# Side-chain changes in a minibinder against an ASCH domain protein

Target, an ASCH domain-containing protein from Alphaproteobacteria: MLTIDMLRTAPALSIRQPWAELLISGRKDIEVRAWTDRYRGPLWIHTGTKIDDLASSRFGQGTLFTGGLIGIAELYDIRLLTRHLFHAWHSRHLDFSPFPFDKELYGWIFSKMVRLEQPCSAKGALGLYKPDLSNVPPNALEELLREWR

Starting binder, 84 residues: MSEREAMARSFAKGNPKDLFRVFYMYIYAPELLGEPPSPEREAFLREAKARFREELDKWAATASPEDRRKFGPDSERARRILRQ

Predicted structure:
Amino acid sequence: MLTIDMLRTAPALSIRQPWAELLISGRKDIEVRAWTDRYRGPLWIHTGTKIDDLASSRFGQGTLFTGGLIGIAELYDIRLLTRHLFHAWHSRHLDFSPFPFDKELYGWIFSKMVRLEQPCSAKGALGLYKPDLSNVPPNALEELLREWR
Amino acid sequence: MSEREAMARSFAKGNPKDLFRVFYMYIYAPELLGEPPSPEREAFLREAKARFREELDKWAATASPEDRRKFGPDSERARRILRQ
């Protein structure tokens, strides 16, 4: 059961646009990273100030929010990606680069995503970090919980 | 921004990652996602292949021998793109 205290303590992950929007909208449900973590559970989705223009054009993304929190997602699992899994899950992660021969990739698998009704400005950081929630009003947290259930 | 503008910006960076990425997005992604072919995309890809080869040749002129084997114009990666 997701609680307000869990939202206030949940870490954040910064994802460049349009990939953050593609995730929160449900068009992708796996984020590919070259690193892993032990954390599982609710994860704030943050997007930085820069936009991947090629991806935005390719996936038909219009105006995108940048520089803050856009919602919360349930991090269900993180899997080491074999070449086979990377290819089998192309429609889930939307990374069409060749599978690398010189590094490990991990699929961060999300099972549920709920959008903030209003995105909230916030600084990002590398890796999993404790987000600054000062711009997220208390009623936005209650709304997220309602949509989560 | 338009697809043409986005591709032009990627090509202007002149490194293999950005050069190859255009084709992953416009050749591999449509095939893997089951998107139908279009004459406009095919024409655009022919133009993009010519520009890709030109930019890859420029990059290769100063690349290390090992990097040229991996990403140069005679590499398997580049041949796969230019064959399509």

The starting binder laid helix 2 across two neighbouring target patches. In one, nonpolar W19, L54, A55 and F59 sat among polar D52, D53, S57 and R58. The other comprised H90, S91 and the loop residues F96, S97 and P98. All structures and outcomes here were predicted by computer, and binding was never measured.

## Trial 1

M1→K/Y26→Q ranked far lower than the starting design. Binder M1, at the N-terminus, had touched target D53 and S57, while Y26 in helix 2 had rested against target L54 and R58. The variant could not be placed reliably, leaving its contacts unknown.

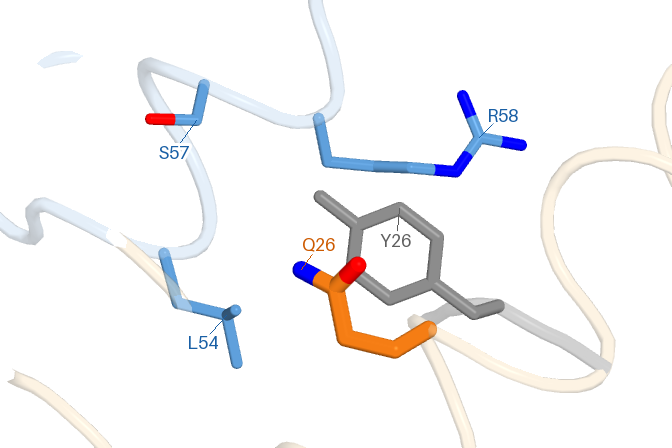
Y26→Q overlaid on the earlier pose, with the old side chain gray, the new one orange, and target L54, S57 and R58 blue. Here and below, any dashes link polar atoms that lie close in one sampled model; the text goes by what most predictions agree on, which may be fewer bonds.

## Trial 2

Y26→I/K70→S also ranked far lower and gave no dependable pose. Binder K70 in helix 4 had made no stable contact, so the likelier cause was position 26, where branched isoleucine may not replace a flat ring against target L54 and R58.

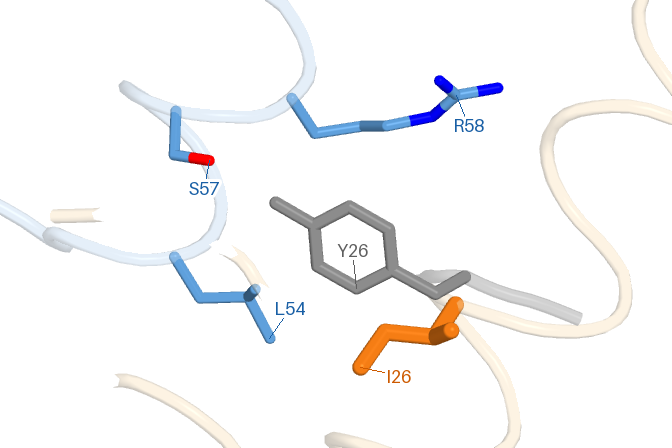
Y26→I beside target L54, S57 and R58.

## Trial 3

P36→R/I81→V ranked higher and became the best design so far. Neither the loop position 36 nor position 81 in helix 4 engaged the target before or after, and binder P30 lost its contact with target R58. The contacts did not explain the gain.

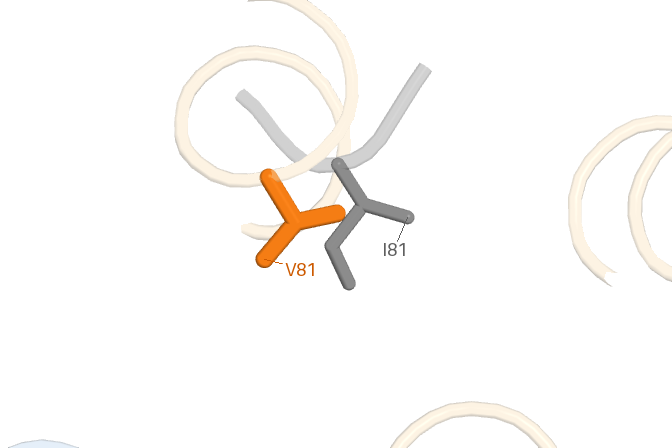
I81→V, with no target residue close enough to draw.

## Trial 4

With R21→K/M25→F, both in helix 2, the design ranked far lower. Lysine preserved arginine's salt bridge to target D52 and its contact with L54. Phenylalanine retained methionine's contacts with target W19, A55 and R58, adding L54, F59 and F96. A rigid ring may fit here less well than flexible methionine, although neither change was tested alone.

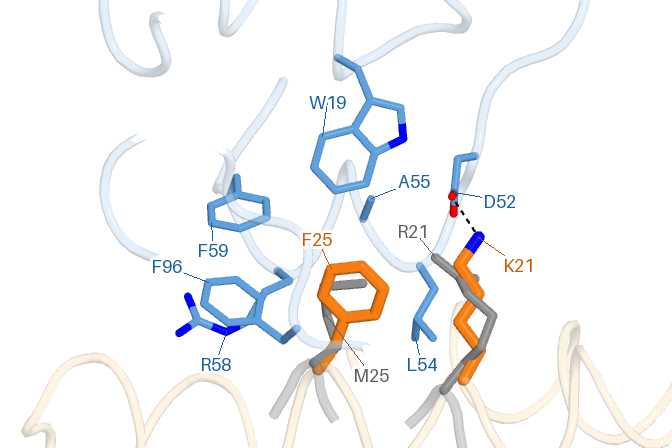
R21→K/M25→F among target W19, D52, L54, R58, F59 and F96.

## Trial 5

Y24→F/A29→V ranked far lower. In helix 2, Y24 had lain along target F96, S97 and P98, and A29 against F96. No reliable pose emerged; removing the hydroxyl, crowding F96 with a branched side chain, or both could have been responsible.

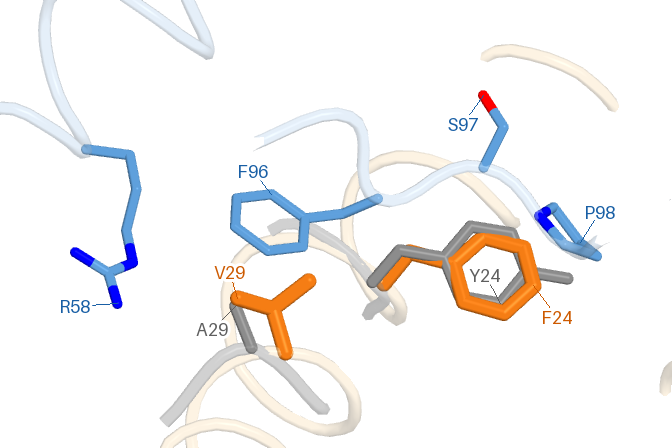
Y24→F/A29→V near target R58, F96, S97 and P98.

## Trial 6

The pair A29→Y/L33→Y likewise ranked far lower. Both helix 2 residues had touched target F96, with binder L33 also reaching target S91. The variant's placement was uncertain, perhaps because two added rings could not fit around F96.

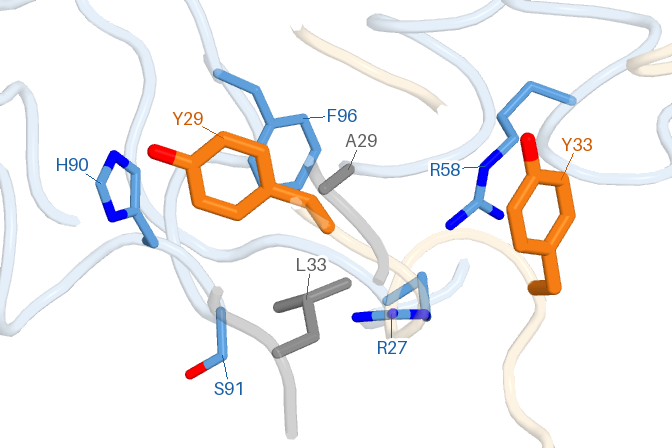
A29→Y/L33→Y overlaid on the earlier pose, near target R58, H90, S91 and F96.

## Trial 7

S75→L/R77→L ranked higher and was carried forward. These helix 4 positions had no lasting target contact in either form. Elsewhere, binder F20 gained contact with target P98 and binder R21 hydrogen-bonded to target S97, while binder Y26 lost a hydrogen bond to the target R58 backbone. The leucines may have acted indirectly, through the binder's own packing.

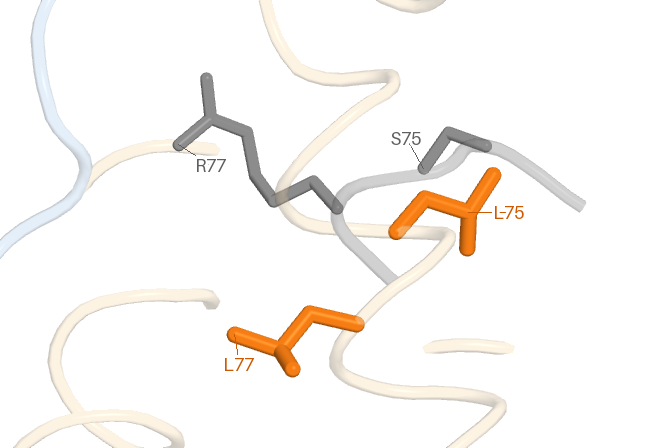
S75→L/R77→L, with the earlier binder overlaid on the new pose and no target residue nearby.

## Trial 8

R21→H/R69→Y ranked about level with the best design so far and was not kept. Histidine gave up the salt bridge to target D52 and lay against F96 and S97, while position 69 in helix 4 still touched target F101. The pose shifted, bringing binder Y24 and Y28 against target H90, which may have compensated.

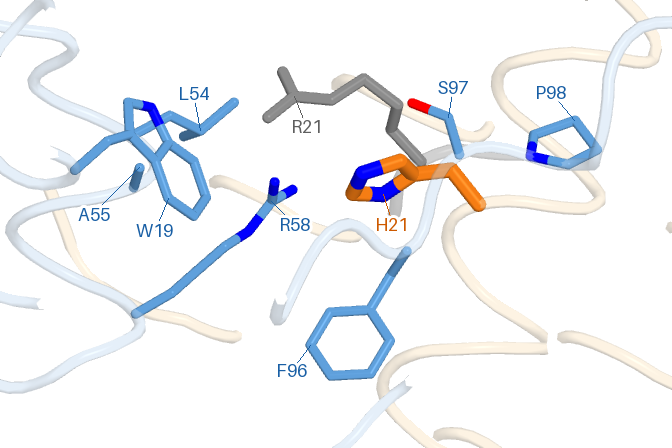
R21→H near target L54, F96, S97 and P98.

## Trial 9

F20→H/Y26→F ranked far lower, without a trustworthy pose. Binder F20 in helix 2 had covered target P98, and binder Y26 had hydrogen-bonded to target S57. Histidine is more polar than phenylalanine, and phenylalanine lacks tyrosine's hydroxyl, so either change could have mattered.

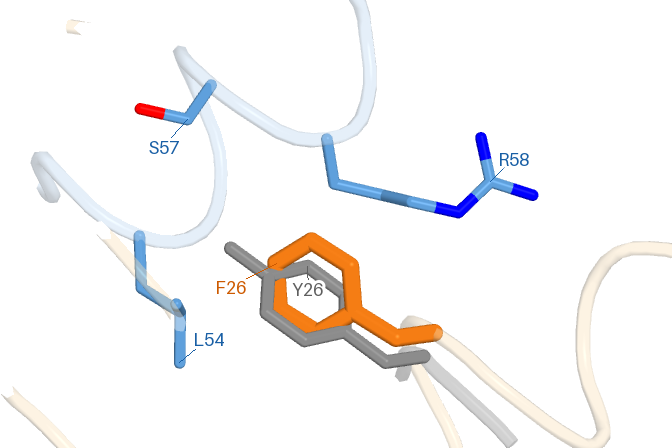
Y26→F beside target L54, S57 and R58.

## Trial 10

The combination R21→H/Y26→F ranked far lower too. Binder H21 touched target L54 and F96 but lost the bonds to D52 and S97. Binder F26 kept target R58 but lost L54 and the S57 hydrogen bond. Since histidine had been tolerated in trial 8, the missing hydroxyl was the stronger suspect.

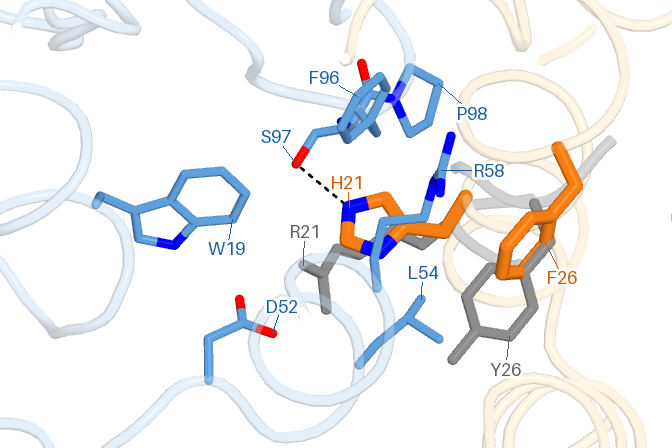
R21→H/Y26→F among target D52, L54, R58, F96 and S97.

## Trial 11

After M1→D/A29→M, the design ranked lower. Aspartate lost the N-terminal contact with target D53, possibly through charge repulsion. Methionine at 29 reached target H90 as well as F96, but binder R21 lost its hydrogen bond to target S97 and binder Y24 its contact there, perhaps displaced by the added bulk.

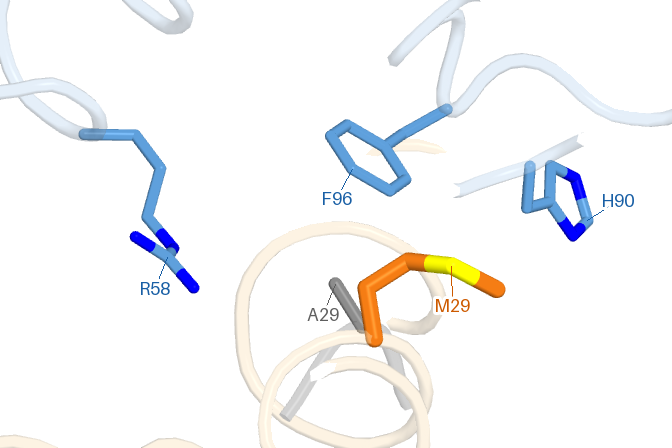
A29→M near target R58, H90 and F96.

## Trial 12

L32→N/D57→R ranked higher, giving a new best design so far. Late in helix 2, asparagine kept leucine's contact with target F96 but released H90. Binder Y28 now met both, and binder L33 reached target L94. Position 57 in binder helix 3 made no stable contact before or after. Removing the leucine may have let its neighbours settle closer, though the two changes were not separated.

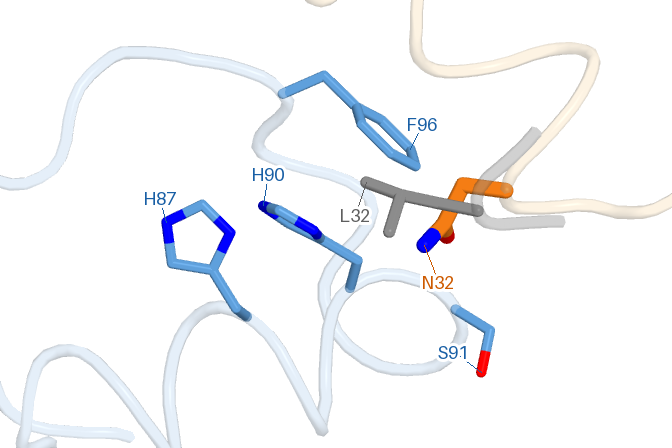
L32→N beside target H87, H90, S91 and F96.

## Trial 13

V22→L/E35→K left the ranking essentially unchanged and was not adopted. Either side chain at 22, in helix 2, only grazed target L54. Lysine at loop position 35 abolished the salt bridge to target R58, suggesting that this charge pair was dispensable.

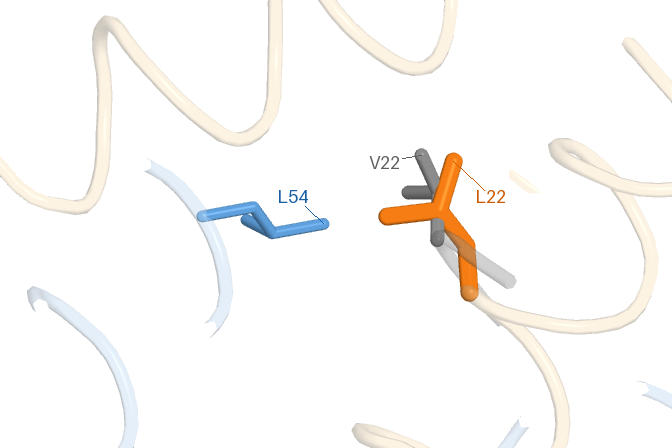
V22→L beside target L54.

## Trial 14

N32→Y/K70→R ranked about the same and was set aside. Besides touching target F96, tyrosine reached H90 and S91 and hydrogen-bonded to the backbone of H87 and A88. Arginine kept the contact that binder K70 had by then formed with target F101, but lost its salt bridge to D102. Gains and losses may have cancelled.

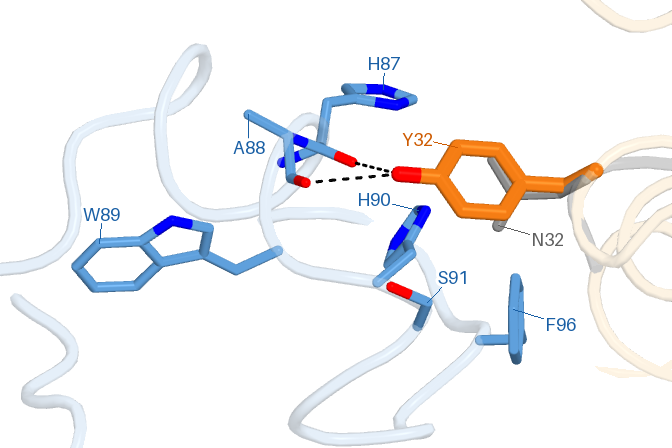
N32→Y among target H87, A88, H90, S91 and F96.

## Trial 15

P30→Y/E35→I ranked far lower. Tyrosine in helix 2 pressed against target R58, which proline had only brushed, and isoleucine removed the salt bridge to it. Binder M25 lost target W19, and binder Y26 its hydrogen bond to target S57. Because losing the bridge had been tolerated in trial 13, replacing the proline was plausibly the costlier change.

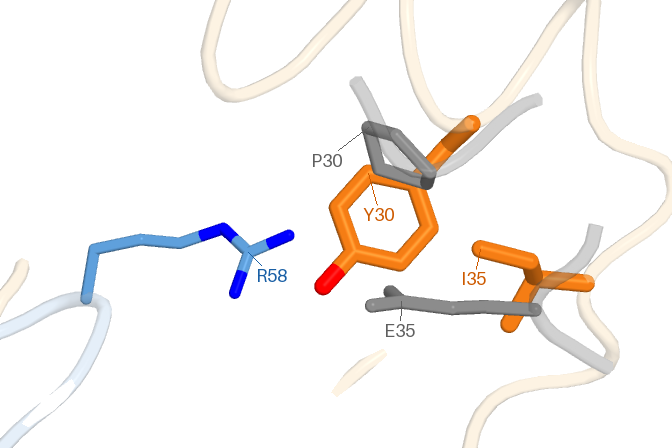
P30→Y/E35→I around target R58, with the earlier binder overlaid on the new pose.

## Trial 16

The S10→A/A29→G variant ranked lower. Position 10 in helix 1 remained at the fringe of target L54, while glycine gave up most of alanine's contact with target F96. Binder Y28 also lost F96. Removing the methyl group may have left a gap or loosened helix 2.

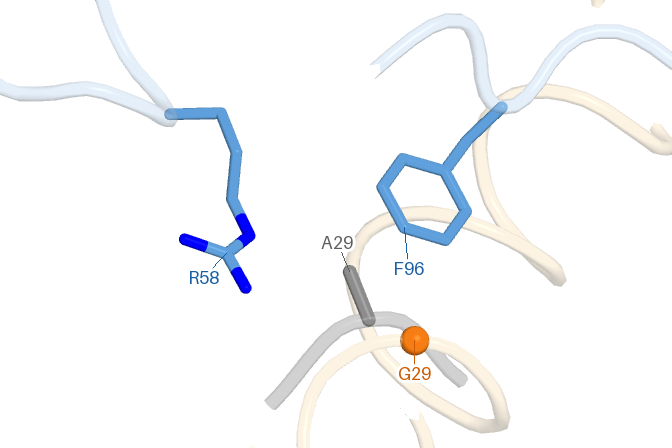
A29→G near target R58 and F96.

## Trial 17

Y24→R/Y28→T ranked far lower. Arginine still touched target F96 and hydrogen-bonded to the backbone of F96 and S97, but lost P98. Threonine reached neither target H90 nor F96. The new polar bonds apparently could not replace two broad aromatic faces on helix 2.

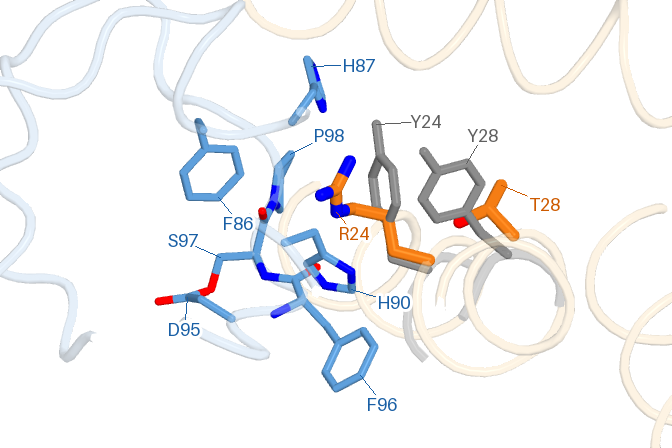
Y24→R/Y28→T near target H90, F96, S97 and P98.

## The final design and what the target favors

The best design overall came from trial 12: MSEREAMARSFAKGNPKDLFRVFYMYIYAPENLGERPSPEREAFLREAKARFREELRKWAATASPEDRRKFGPDLELARRVLRQ

It carried P36→R/I81→V, S75→L/R77→L and L32→N/D57→R, and ranked far higher than the start, with a confidently predicted interface. Of these positions, only 32 touched the target.

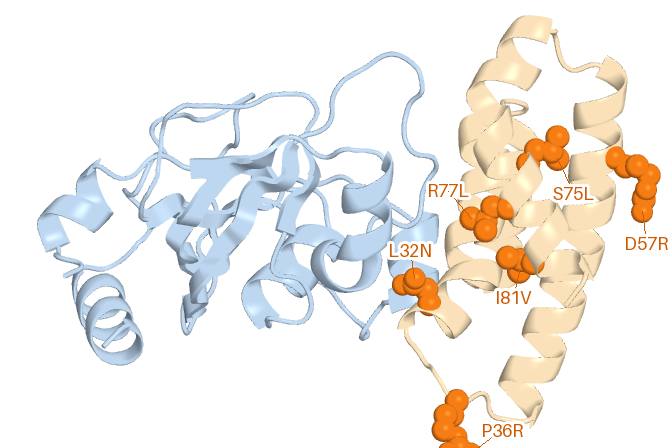
The final complex, with the target pale blue, the binder pale orange, and side chains that differ from the start as orange spheres.

The predictions favored preserving the central face of binder helix 2, although paired changes make each positional preference an inference. At the target's L54 and R58 patch, they favored flexible methionine at binder position 25 and tyrosine at 26, with its hydrogen bond to target S57. Along target H90 and F96 to P98, they favored aromatic binder residues at 20, 24 and 28, alanine at 29 and leucine at 33. Binder helix 4 extended the interface to target R83, F101 and D102.

Binder position 32 accepted both asparagine and tyrosine, and the salt bridges from 21, 35 and 70 could each be lost in a variant that ranked about the same. The predictions disfavored variants that replaced Y24 or Y26, made position 29 larger or smaller, or put a ring at 25 or 30, even when they added contacts. They favored leaving that close-fitting core intact while varying its rim and the scaffold behind it.